Student: The target is an aconitate hydratase from Lysinibacillus, possibly just one domain of it. Both the structures and the outcomes we discuss are computed, not measured, so real binding could turn out differently.
Target sequence: MLKAEQRSLLHKFVIHDLAIQSLQRDFAVIENLKMVKVYAPIIDGLLKAITNDYYNTKRLLAKDKIKFVKWEKVGEHFSDLTVTTPGEDEVLRYANQALKTQVEELLLSHINK
Starting binder, 63 residues: MPIYFIIALSEEDAELVLKEAEKRYERLKKEYPGKYRFELTREENRKGNKLEIVFRIRAIPIQ

Predicted complex (target, then binder):
Amino acid sequence: MLKAEQRSLLHKFVIHDLAIQSLQRDFAVIENLKMVKVYAPIIDGLLKAITNDYYNTKRLLAKDKIKFVKWEKVGEHFSDLTVTTPGEDEVLRYANQALKTQVEELLLSHINK
Amino acid sequence: MPIYFIIALSEEDAELVLKEAEKRYERLKKEYPGKYRFELTREENRKGNKLEIVFRIRAIPIQ
């Protein structure tokens, strides 16, 4: 069973993974913009900072033997994360809008530094 | 049987997540009548500026 600290790490992992995916998709879009030389370093800086934290979080989860099984969209508004632990399988259902808000807050926190 | 969590990460999402938790709880009760009793519990955790509201659904074998 996931403890509160392990759940916090797992939320962090999910939010960082989604942020990386969002930045990678946005990079593909901004590559074709006239001001790419302005935008690209901003995206690259965010990617570097977030990717470092992502791998540290992934390593800590692996130390606790928490293994990713799958990520699934559930209807229009939710997504499920399935993980295994030494005890039991656990399914965490997130609201998609909550994940979006957390990703925005994460990205903004790095911009305001 | 897995442990089910339905997670809110802000107060703005809490109502939507509560409704989803109640929906899932009712569905599970219908799926396993006579085999499991299901408990829906709510936990709130605040650390610094971070909020987690956890709705947990446990399966308890009927004896």
């Amino acid at each position: 069973m996931l403890k509160a600290e392990q759940r916090s790490l797992l939320h962090k992992f999910v939010i960082h993974d989604l942020a990386i995916q969002s930045l990678q998709r946005d990079f593909a879009v901004i590559e074709n913009l006239k001001m790419v030389k302005v935008y690209a370093p901003i995206i690259d800086g965010l990617l570097k900072a977030i990717t470092n934290d992502y791998y540290n979080t992934k390593r800590l989860l692996a130390k606790d033997k928490i293994k990713f099984v799958k990520w699934e969209k559930v209807g229009e508004h939710f997504s499920d994360l399935t993980v295994t632990t030494p005890g039991e399988d656990e399914v965490l259902r997130y609201a998609n809008q909550a994940l979006k808000t957390q990703v925005e807050e994460l990205l903004l926190s790095h911009i305001n530094k | 049987m897995p442990i089910y969590f339905i997670i809110a990460l802000s107060e703005e999402d809490a109502e939507l997540v509560l409704k989803e938790a109640e929906k899932r709880y009712e569905r599970l009760k219908k799926e396993y009548p006579g085999k499991y009793r299901f408990e829906l519990t709510r936990e709130e955790n605040r650390k610094g500026n971070k909020l987690e509201i956890v709705f947990r659904i446990r399966a308890i074998p009927i004896q």
Take the binder's first strand. What happens with I6L?

Tutor: The mutant ranks worse than the parent sequence, so I6 stays. The swapped residue itself doesn't show why: isoleucine and leucine both rest against the target's R93. The differences are elsewhere. Binder R24 loses its salt bridge with the target's D80 and its contact with R93, and P2 no longer reaches D89. Those losses may account for the drop, though why so mild a swap would cause them is unclear.

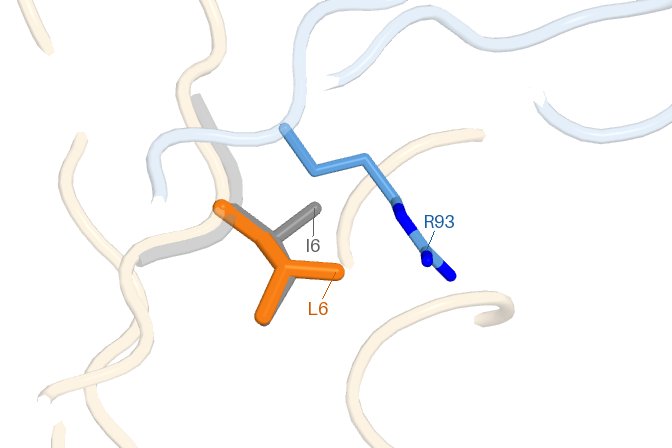
Close-up of I6L beside the target's R93, with the old side chain in gray, the new one in orange and the target in blue. Dashes in these pictures mark polar contacts in a single prediction; the text follows the consensus of the predictions, so the two can differ.

Student: Next is I7V/E20D/N45M. I7 is in the first strand, E20 in the first helix and N45 in the second strand.

Tutor: It ranks far lower, and the parent sequence is unchanged. In the parent, I7 nestles among the target's H11, L92 and Y94 while its backbone pairs with R93. E20 forms a salt bridge with R93 and also touches F78, and N45 only grazes R7. The mutant's model settles on no reliable binding arrangement, so there are no new contacts to compare. Perhaps the shorter side chains at 7 and 20 reach less well, but the three swaps can't be separated.

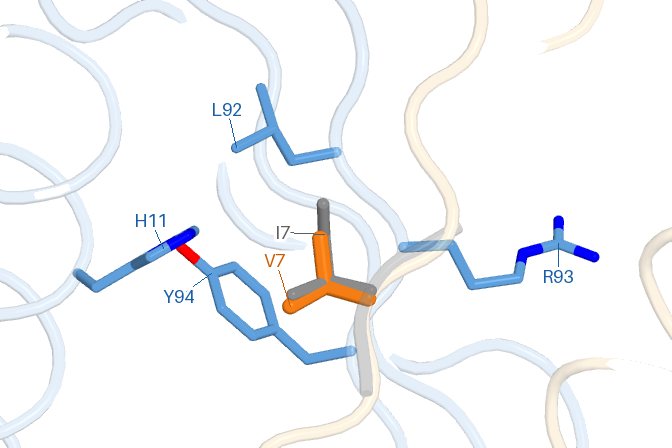
Close-up of I7V with the target's H11, L92, R93 and Y94.

Student: And I3Q/L9F/E20R? That changes the start of the first strand, the loop after it and the helix glutamate.

Tutor: This one is computed to be strongly unfavorable, and nothing is carried forward. I3 normally lies against the target's M1 and E88, with backbone hydrogen bonds to D89 and V91. L9 touches H11, Y94 and Q102, and its backbone bonds to Q102. Again the prediction gives no trustworthy pose. E20R puts a positive charge where a negative one faced the target's R93, which plausibly hurts, but the blame can't be assigned to any one swap.

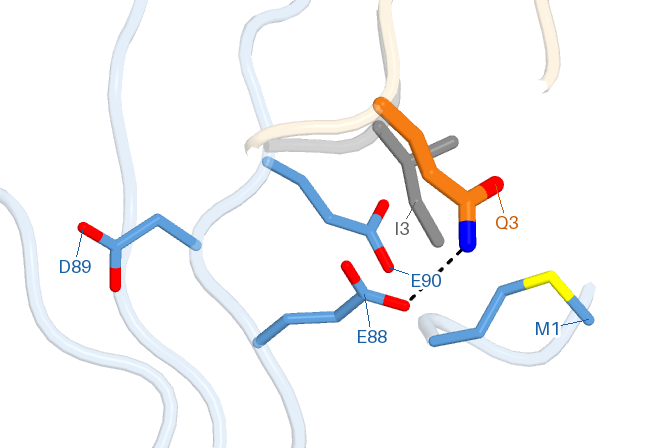
Close-up of I3Q with the target's M1, E88, D89 and E90.

Student: Now a single swap in the third strand, R56I.

Tutor: It ranks far better, and I56 becomes part of the parent sequence. The old arginine sat close to the target's R7, positive beside positive. I56 makes only faint contact with the target's M1, so the likely gain is relief from that repulsion rather than a strong new contact. Binder F5 also picks up the target's M1 and L2.

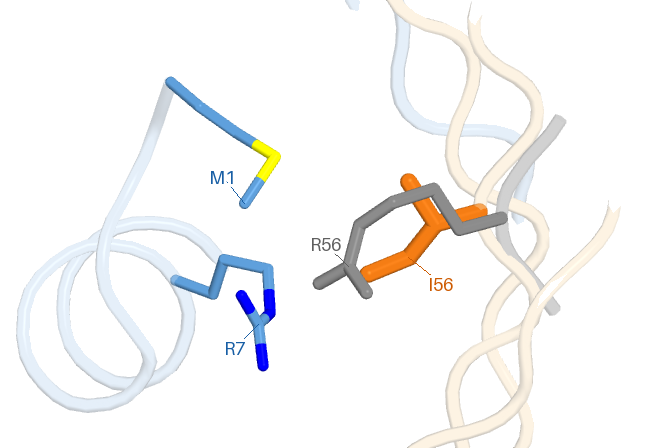
Close-up of R56I with the target's M1 and R7.

Student: With I56 in place, what about I3K?

Tutor: Far worse, so I3 is kept. The lysine does gain something, a salt bridge with the target's E88, and it still touches M1. But the contact with E90 goes, as does the backbone hydrogen bond with D89, and P2 loses V91. A charged side chain probably suits the contact with M1 less well than a greasy one, and the new salt bridge doesn't make up for it in the prediction.

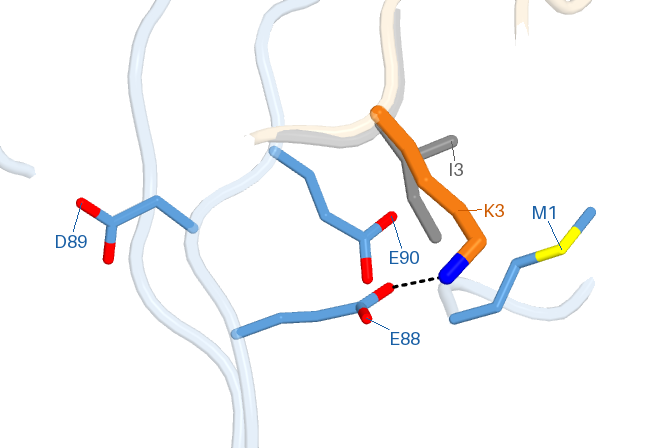
Close-up of I3K with the target's M1, E88, D89 and E90.

Student: R58Y, then, further along the third strand?

Tutor: That swap is computed to be very unfavorable, and R58 remains. Here the contacts don't explain the result: arginine and tyrosine both lie against the target's M1, and no other change stands out.

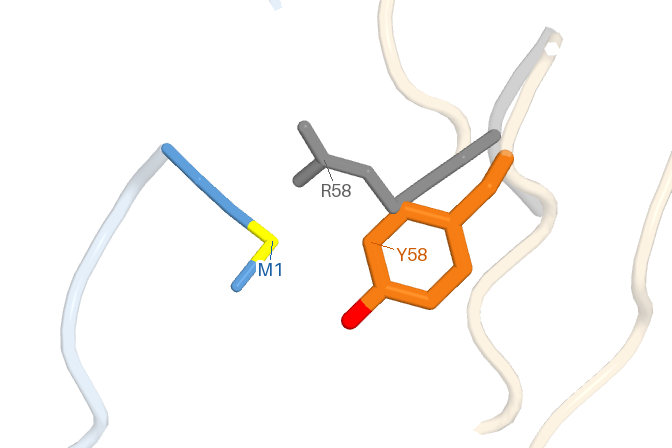
Close-up of R58Y with the target's M1.

Student: Back to position 3, this time I3V.

Tutor: No real change in rank, so the parent sequence stands. Valine keeps the target's M1 and E88 and both backbone hydrogen bonds, to D89 and V91, losing only the touch on E90. It is slightly smaller but just as nonpolar, which probably explains why it is tolerated where lysine is not.

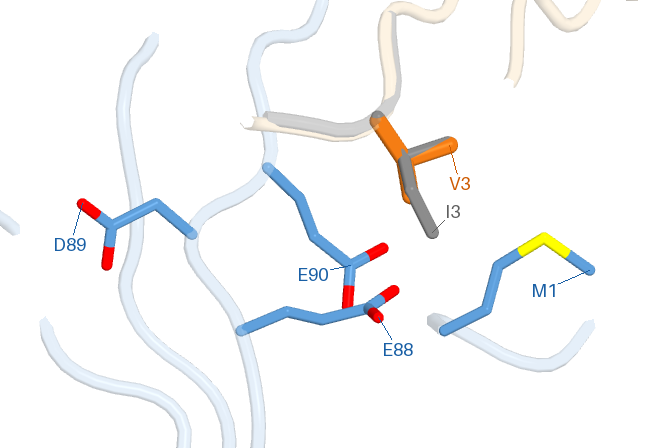
Close-up of I3V with the target's M1, E88, D89 and E90.

Student: E52Q, in the third strand, removes a charge but hardly alters the size.

Tutor: And it ranks far lower, so E52 stays. The glutamate holds the target's R7 in a salt bridge and hydrogen-bonds to H11. Glutamine loses both and only grazes H11, and binder I7 loses H11 as well. The missing negative charge opposite R7 is the likeliest reason.

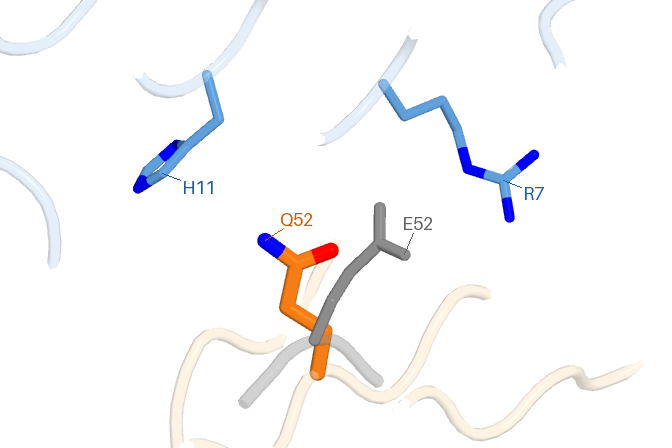
Close-up of E52Q with the target's R7 and H11.

Student: What does E20Y/R24W/E52S do? It changes two helix residues and that same glutamate.

Tutor: It ranks far worse, leaving the parent sequence as it was. All three residues hold salt bridges in the parent: E20 with the target's R93, R24 with D80 and E52 with R7. None of the replacements carries a full charge, so those pairings can't form, which may be why the model finds no dependable pose. How much each swap contributes is unknown.

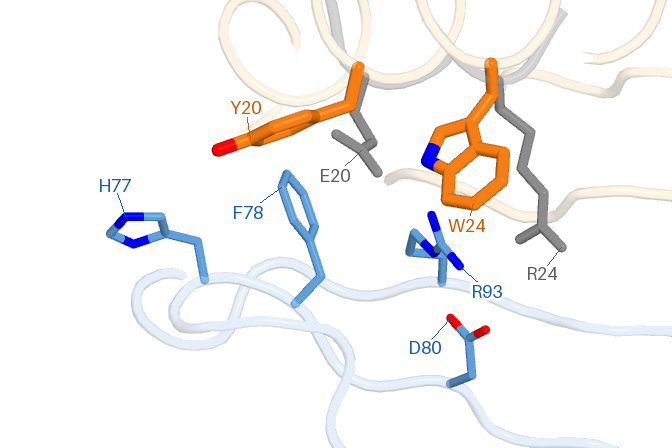
Close-up of E20Y and R24W, laid onto the earlier design's pose, with the target's H77, F78, D80 and R93.

Student: N45K is a single swap in the second strand.

Tutor: Computed to be strongly unfavorable, so N45 is retained. The asparagine lightly touches the target's A4 and R7, while the lysine just brushes S8. Meanwhile E52 loses its salt bridge with R7 and its packing against H11. A new salt bridge between binder K50 and the target's E105 doesn't compensate. Adding positive charge near R7 is a plausible cause.

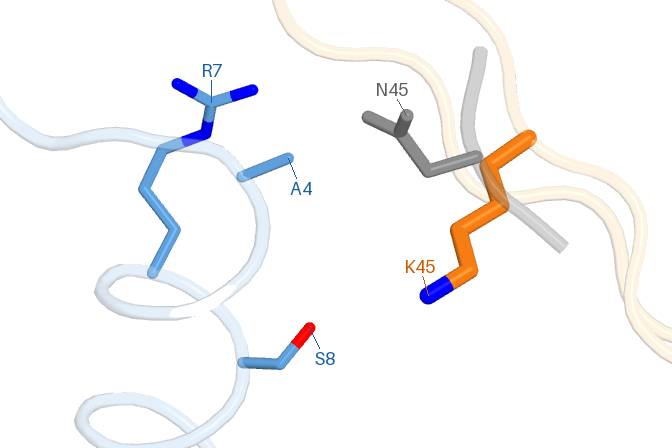
Close-up of N45K with the target's A4, R7 and S8.

Student: Suppose all the changes are to greasy residues: I3L/I7L/N45F.

Tutor: The mutant ranks far lower, and none of it is kept. I3 and I7 are the strand residues facing the target's M1 and E88 at one end and H11, L92, R93 and Y94 at the other. No firm pose emerges, so the contacts can't say which swap matters. Leucine is as nonpolar as isoleucine but differently shaped, and phenylalanine is much bulkier than asparagine, so fit is a reasonable suspect.

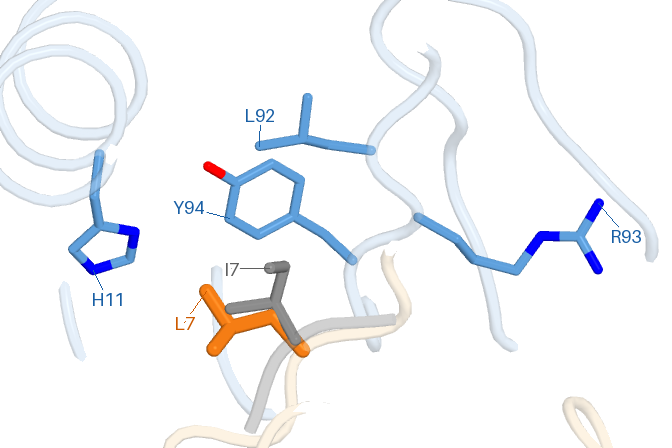
Close-up of I7L with the target's H11, L92, R93 and Y94.

Student: And I6A/I7M/E20R?

Tutor: Much worse again, with the parent sequence unchanged. I6A trims a side chain that covers the target's R93, I7M alters the one between H11 and Y94, and E20R swaps the negative partner of R93 for a positive residue. Like charges near R93 are a likely problem, but with no settled pose the three effects stay tangled.

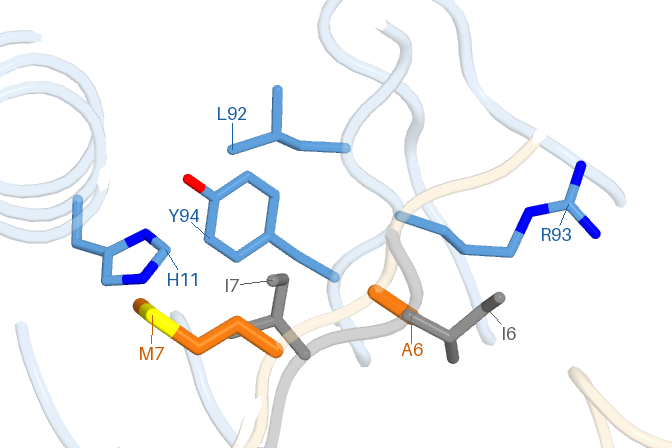
Close-up of I7M and I6A, laid onto the earlier design's pose, with the target's H11, L92, R93 and Y94.

Student: P2L/E20M/E52H touches the loop before the first strand, the helix and the third strand.

Tutor: It is computed to be highly unfavorable, and the parent sequence carries on. P2 had covered the target's D89 and V91, while the two glutamates paired with R93 and R7. The swaps remove both negative charges, a probable weakness, though the model offers no reliable pose and P2L could matter too.

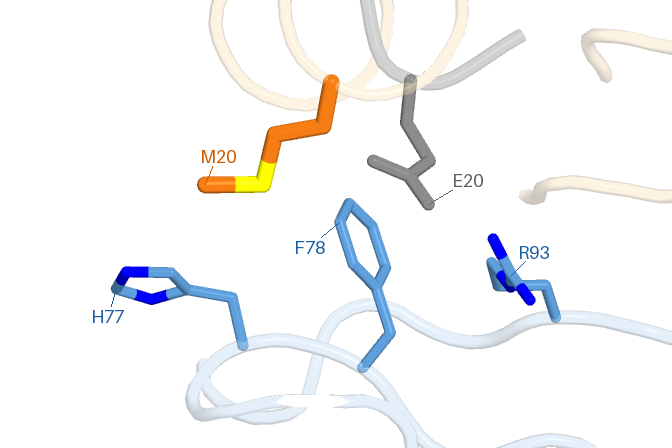
Close-up of E20M with the target's H77, F78 and R93.

Student: Next, F5L/E12K/L16F: one strand residue and two in the first helix.

Tutor: This mutant ranks better, and all three swaps join I56 in the parent sequence. L5 keeps its backbone hydrogen bonds with the target's V91 and R93 and its packing on L92, but gives up M1, L2, R7 and E90. F16 spreads from F78 alone to H77, F78 and A95, as a larger aromatic side chain might. K12, like E12, has no steady contact with the target. V54 now meets R7 and I56 rests on M1, while L9 loses Y94. The gain belongs to the trio, since no single swap is isolated.

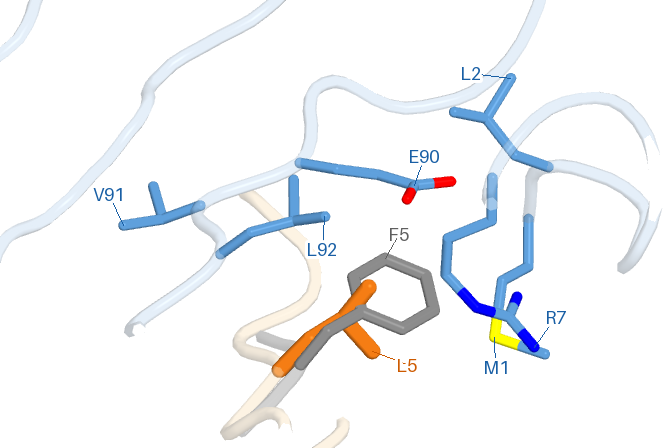
Close-up of F5L with the target's M1, L2, R7, E90, V91 and L92.

Student: On that new parent, Y4I/V54W/R58Y?

Tutor: Far worse, so none of them is adopted. Y4 had lain on the target's V91, V54 on R7, and R58 had only brushed M1. The prediction gives no convincing pose. R58Y was already strongly unfavorable by itself in the earlier parent, so it is a fair suspect here, but the other two can't be cleared.

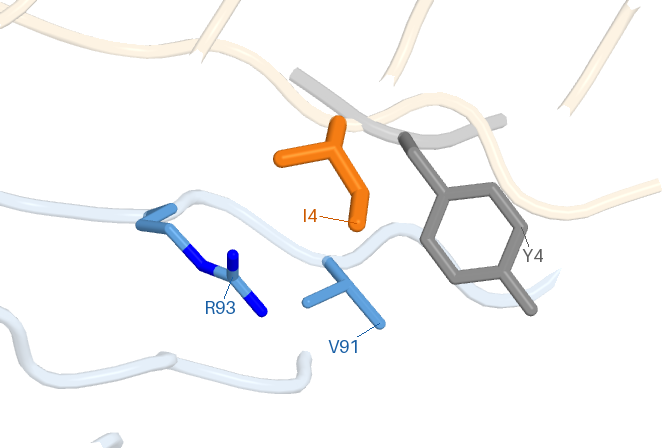
Close-up of Y4I with the target's V91 and R93.

Student: Does I3V behave differently now that the parent has changed?

Tutor: No, it ranks about level once more, and I3 stays. Valine loses the target's M1 but keeps E88 and both backbone hydrogen bonds, to D89 and V91. Those bonds come from the backbone, so a similar nonpolar side chain can plausibly leave them intact.

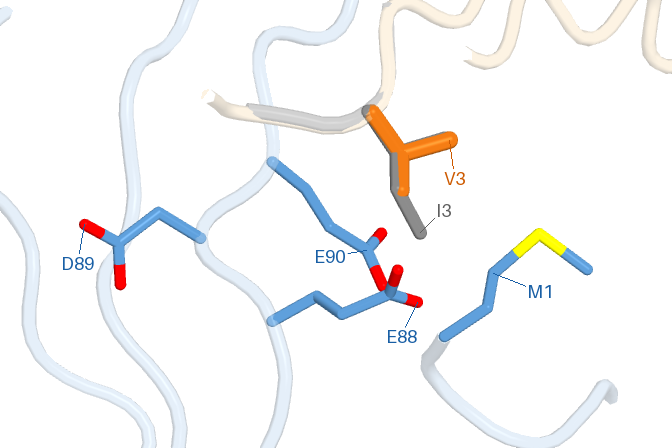
Close-up of I3V in the newer parent, with the target's M1, E88, D89 and E90.

Student: N49D is in a loop. Does it matter?

Tutor: Hardly: the rank is essentially the same, and the parent sequence is kept. Neither asparagine nor aspartate has a steady contact with the target, which fits the flat result. Binder R27 does end up near the target's R93, two positive charges together, without a visible penalty.

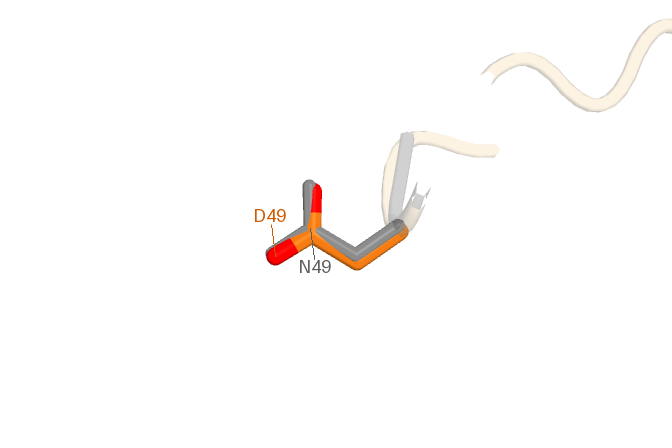
Close-up of N49D, where no target residue is close enough to be drawn.

Student: Then E39T/N49D/V54A, which adds a second-strand and a third-strand swap.

Tutor: Also about even, so nothing is carried forward. Positions 39 and 49 don't steadily touch the target before or after. V54A shrinks a side chain that lay on the target's R7, leaving a faint touch, but L5 moves onto R7. That may offset the loss.

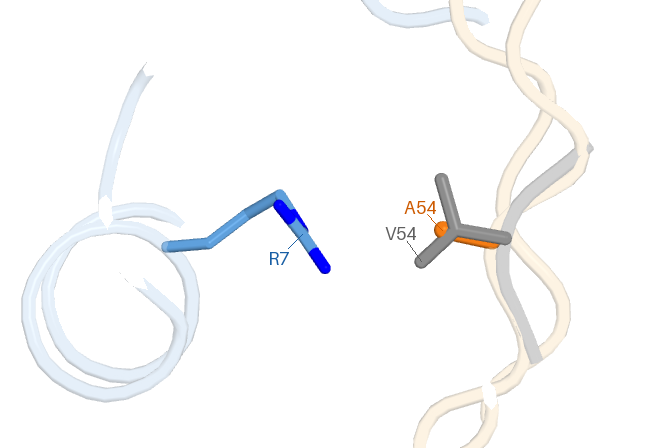
Close-up of V54A with the target's R7.

Student: And I6L/K47E/V54A?

Tutor: Its rank is practically unchanged, and the parent sequence remains. L6 still lies on the target's R93, and position 47 is away from the interface. A54 again touches R7 only lightly while L5 covers it, and R58 gains M1. I6L ranked worse alone in the starting design, but no such drop appears here. The different background or the accompanying swaps could be masking it.

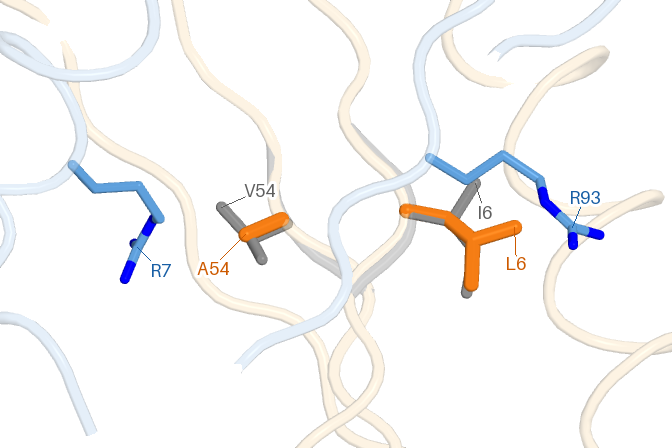
Close-up of I6L and V54A with the target's R7 and R93.

Student: So which design is best overall?

Tutor: The one carrying R56I/F5L/E12K/L16F, which ranks far better than the starting design.
Best design: MPIYLIIALSEKDAEFVLKEAEKRYERLKKEYPGKYRFELTREENRKGNKLEIVFIIRAIPIQ

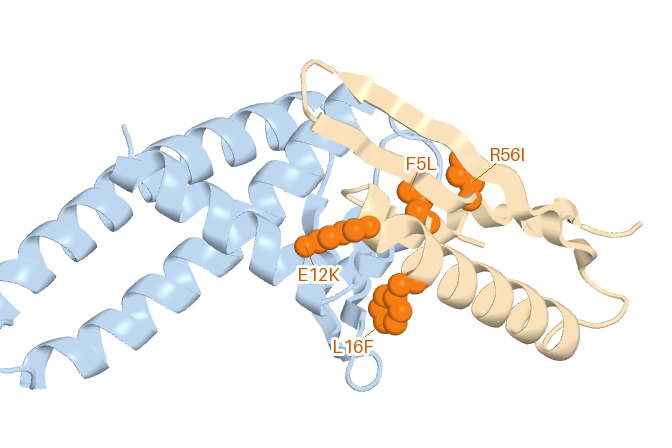
The whole final complex, with the target in pale blue, the binder in pale orange and the side chains that differ from the start as orange spheres.

Student: What does this target want from a binder, then?

Tutor: The predictions favor a first strand that pairs, backbone to backbone, with the target's D89, V91 and R93. Position 3 wants a compact nonpolar side chain: isoleucine and valine rank alike, while lysine alone ranks far worse. Isoleucine is the safe choice at 7, although valine, leucine and methionine were only tried alongside other swaps. Leucine at 5 and phenylalanine at 16 belong to the best design, but their separate contributions are unknown.

Charge needs matching. The target's R7 and H11 favor glutamate at 52, where even glutamine ranks far lower, and E43 also pairs with R7. E20 opposite R93 and R24 opposite D80 look worth keeping, though they were only changed in combinations. Avoid extra positive charge near R7: losing the arginine at 56 helps greatly, and adding a lysine at 45 hurts greatly. Keep R58 rather than tyrosine, even though the contacts don't say why.

Freedom lies mostly away from the contacts. N49D alone makes no real difference, and E39T and K47E appear in mutants that hold their rank. So does V54A, at the interface's edge, which suggests a small residue is acceptable there.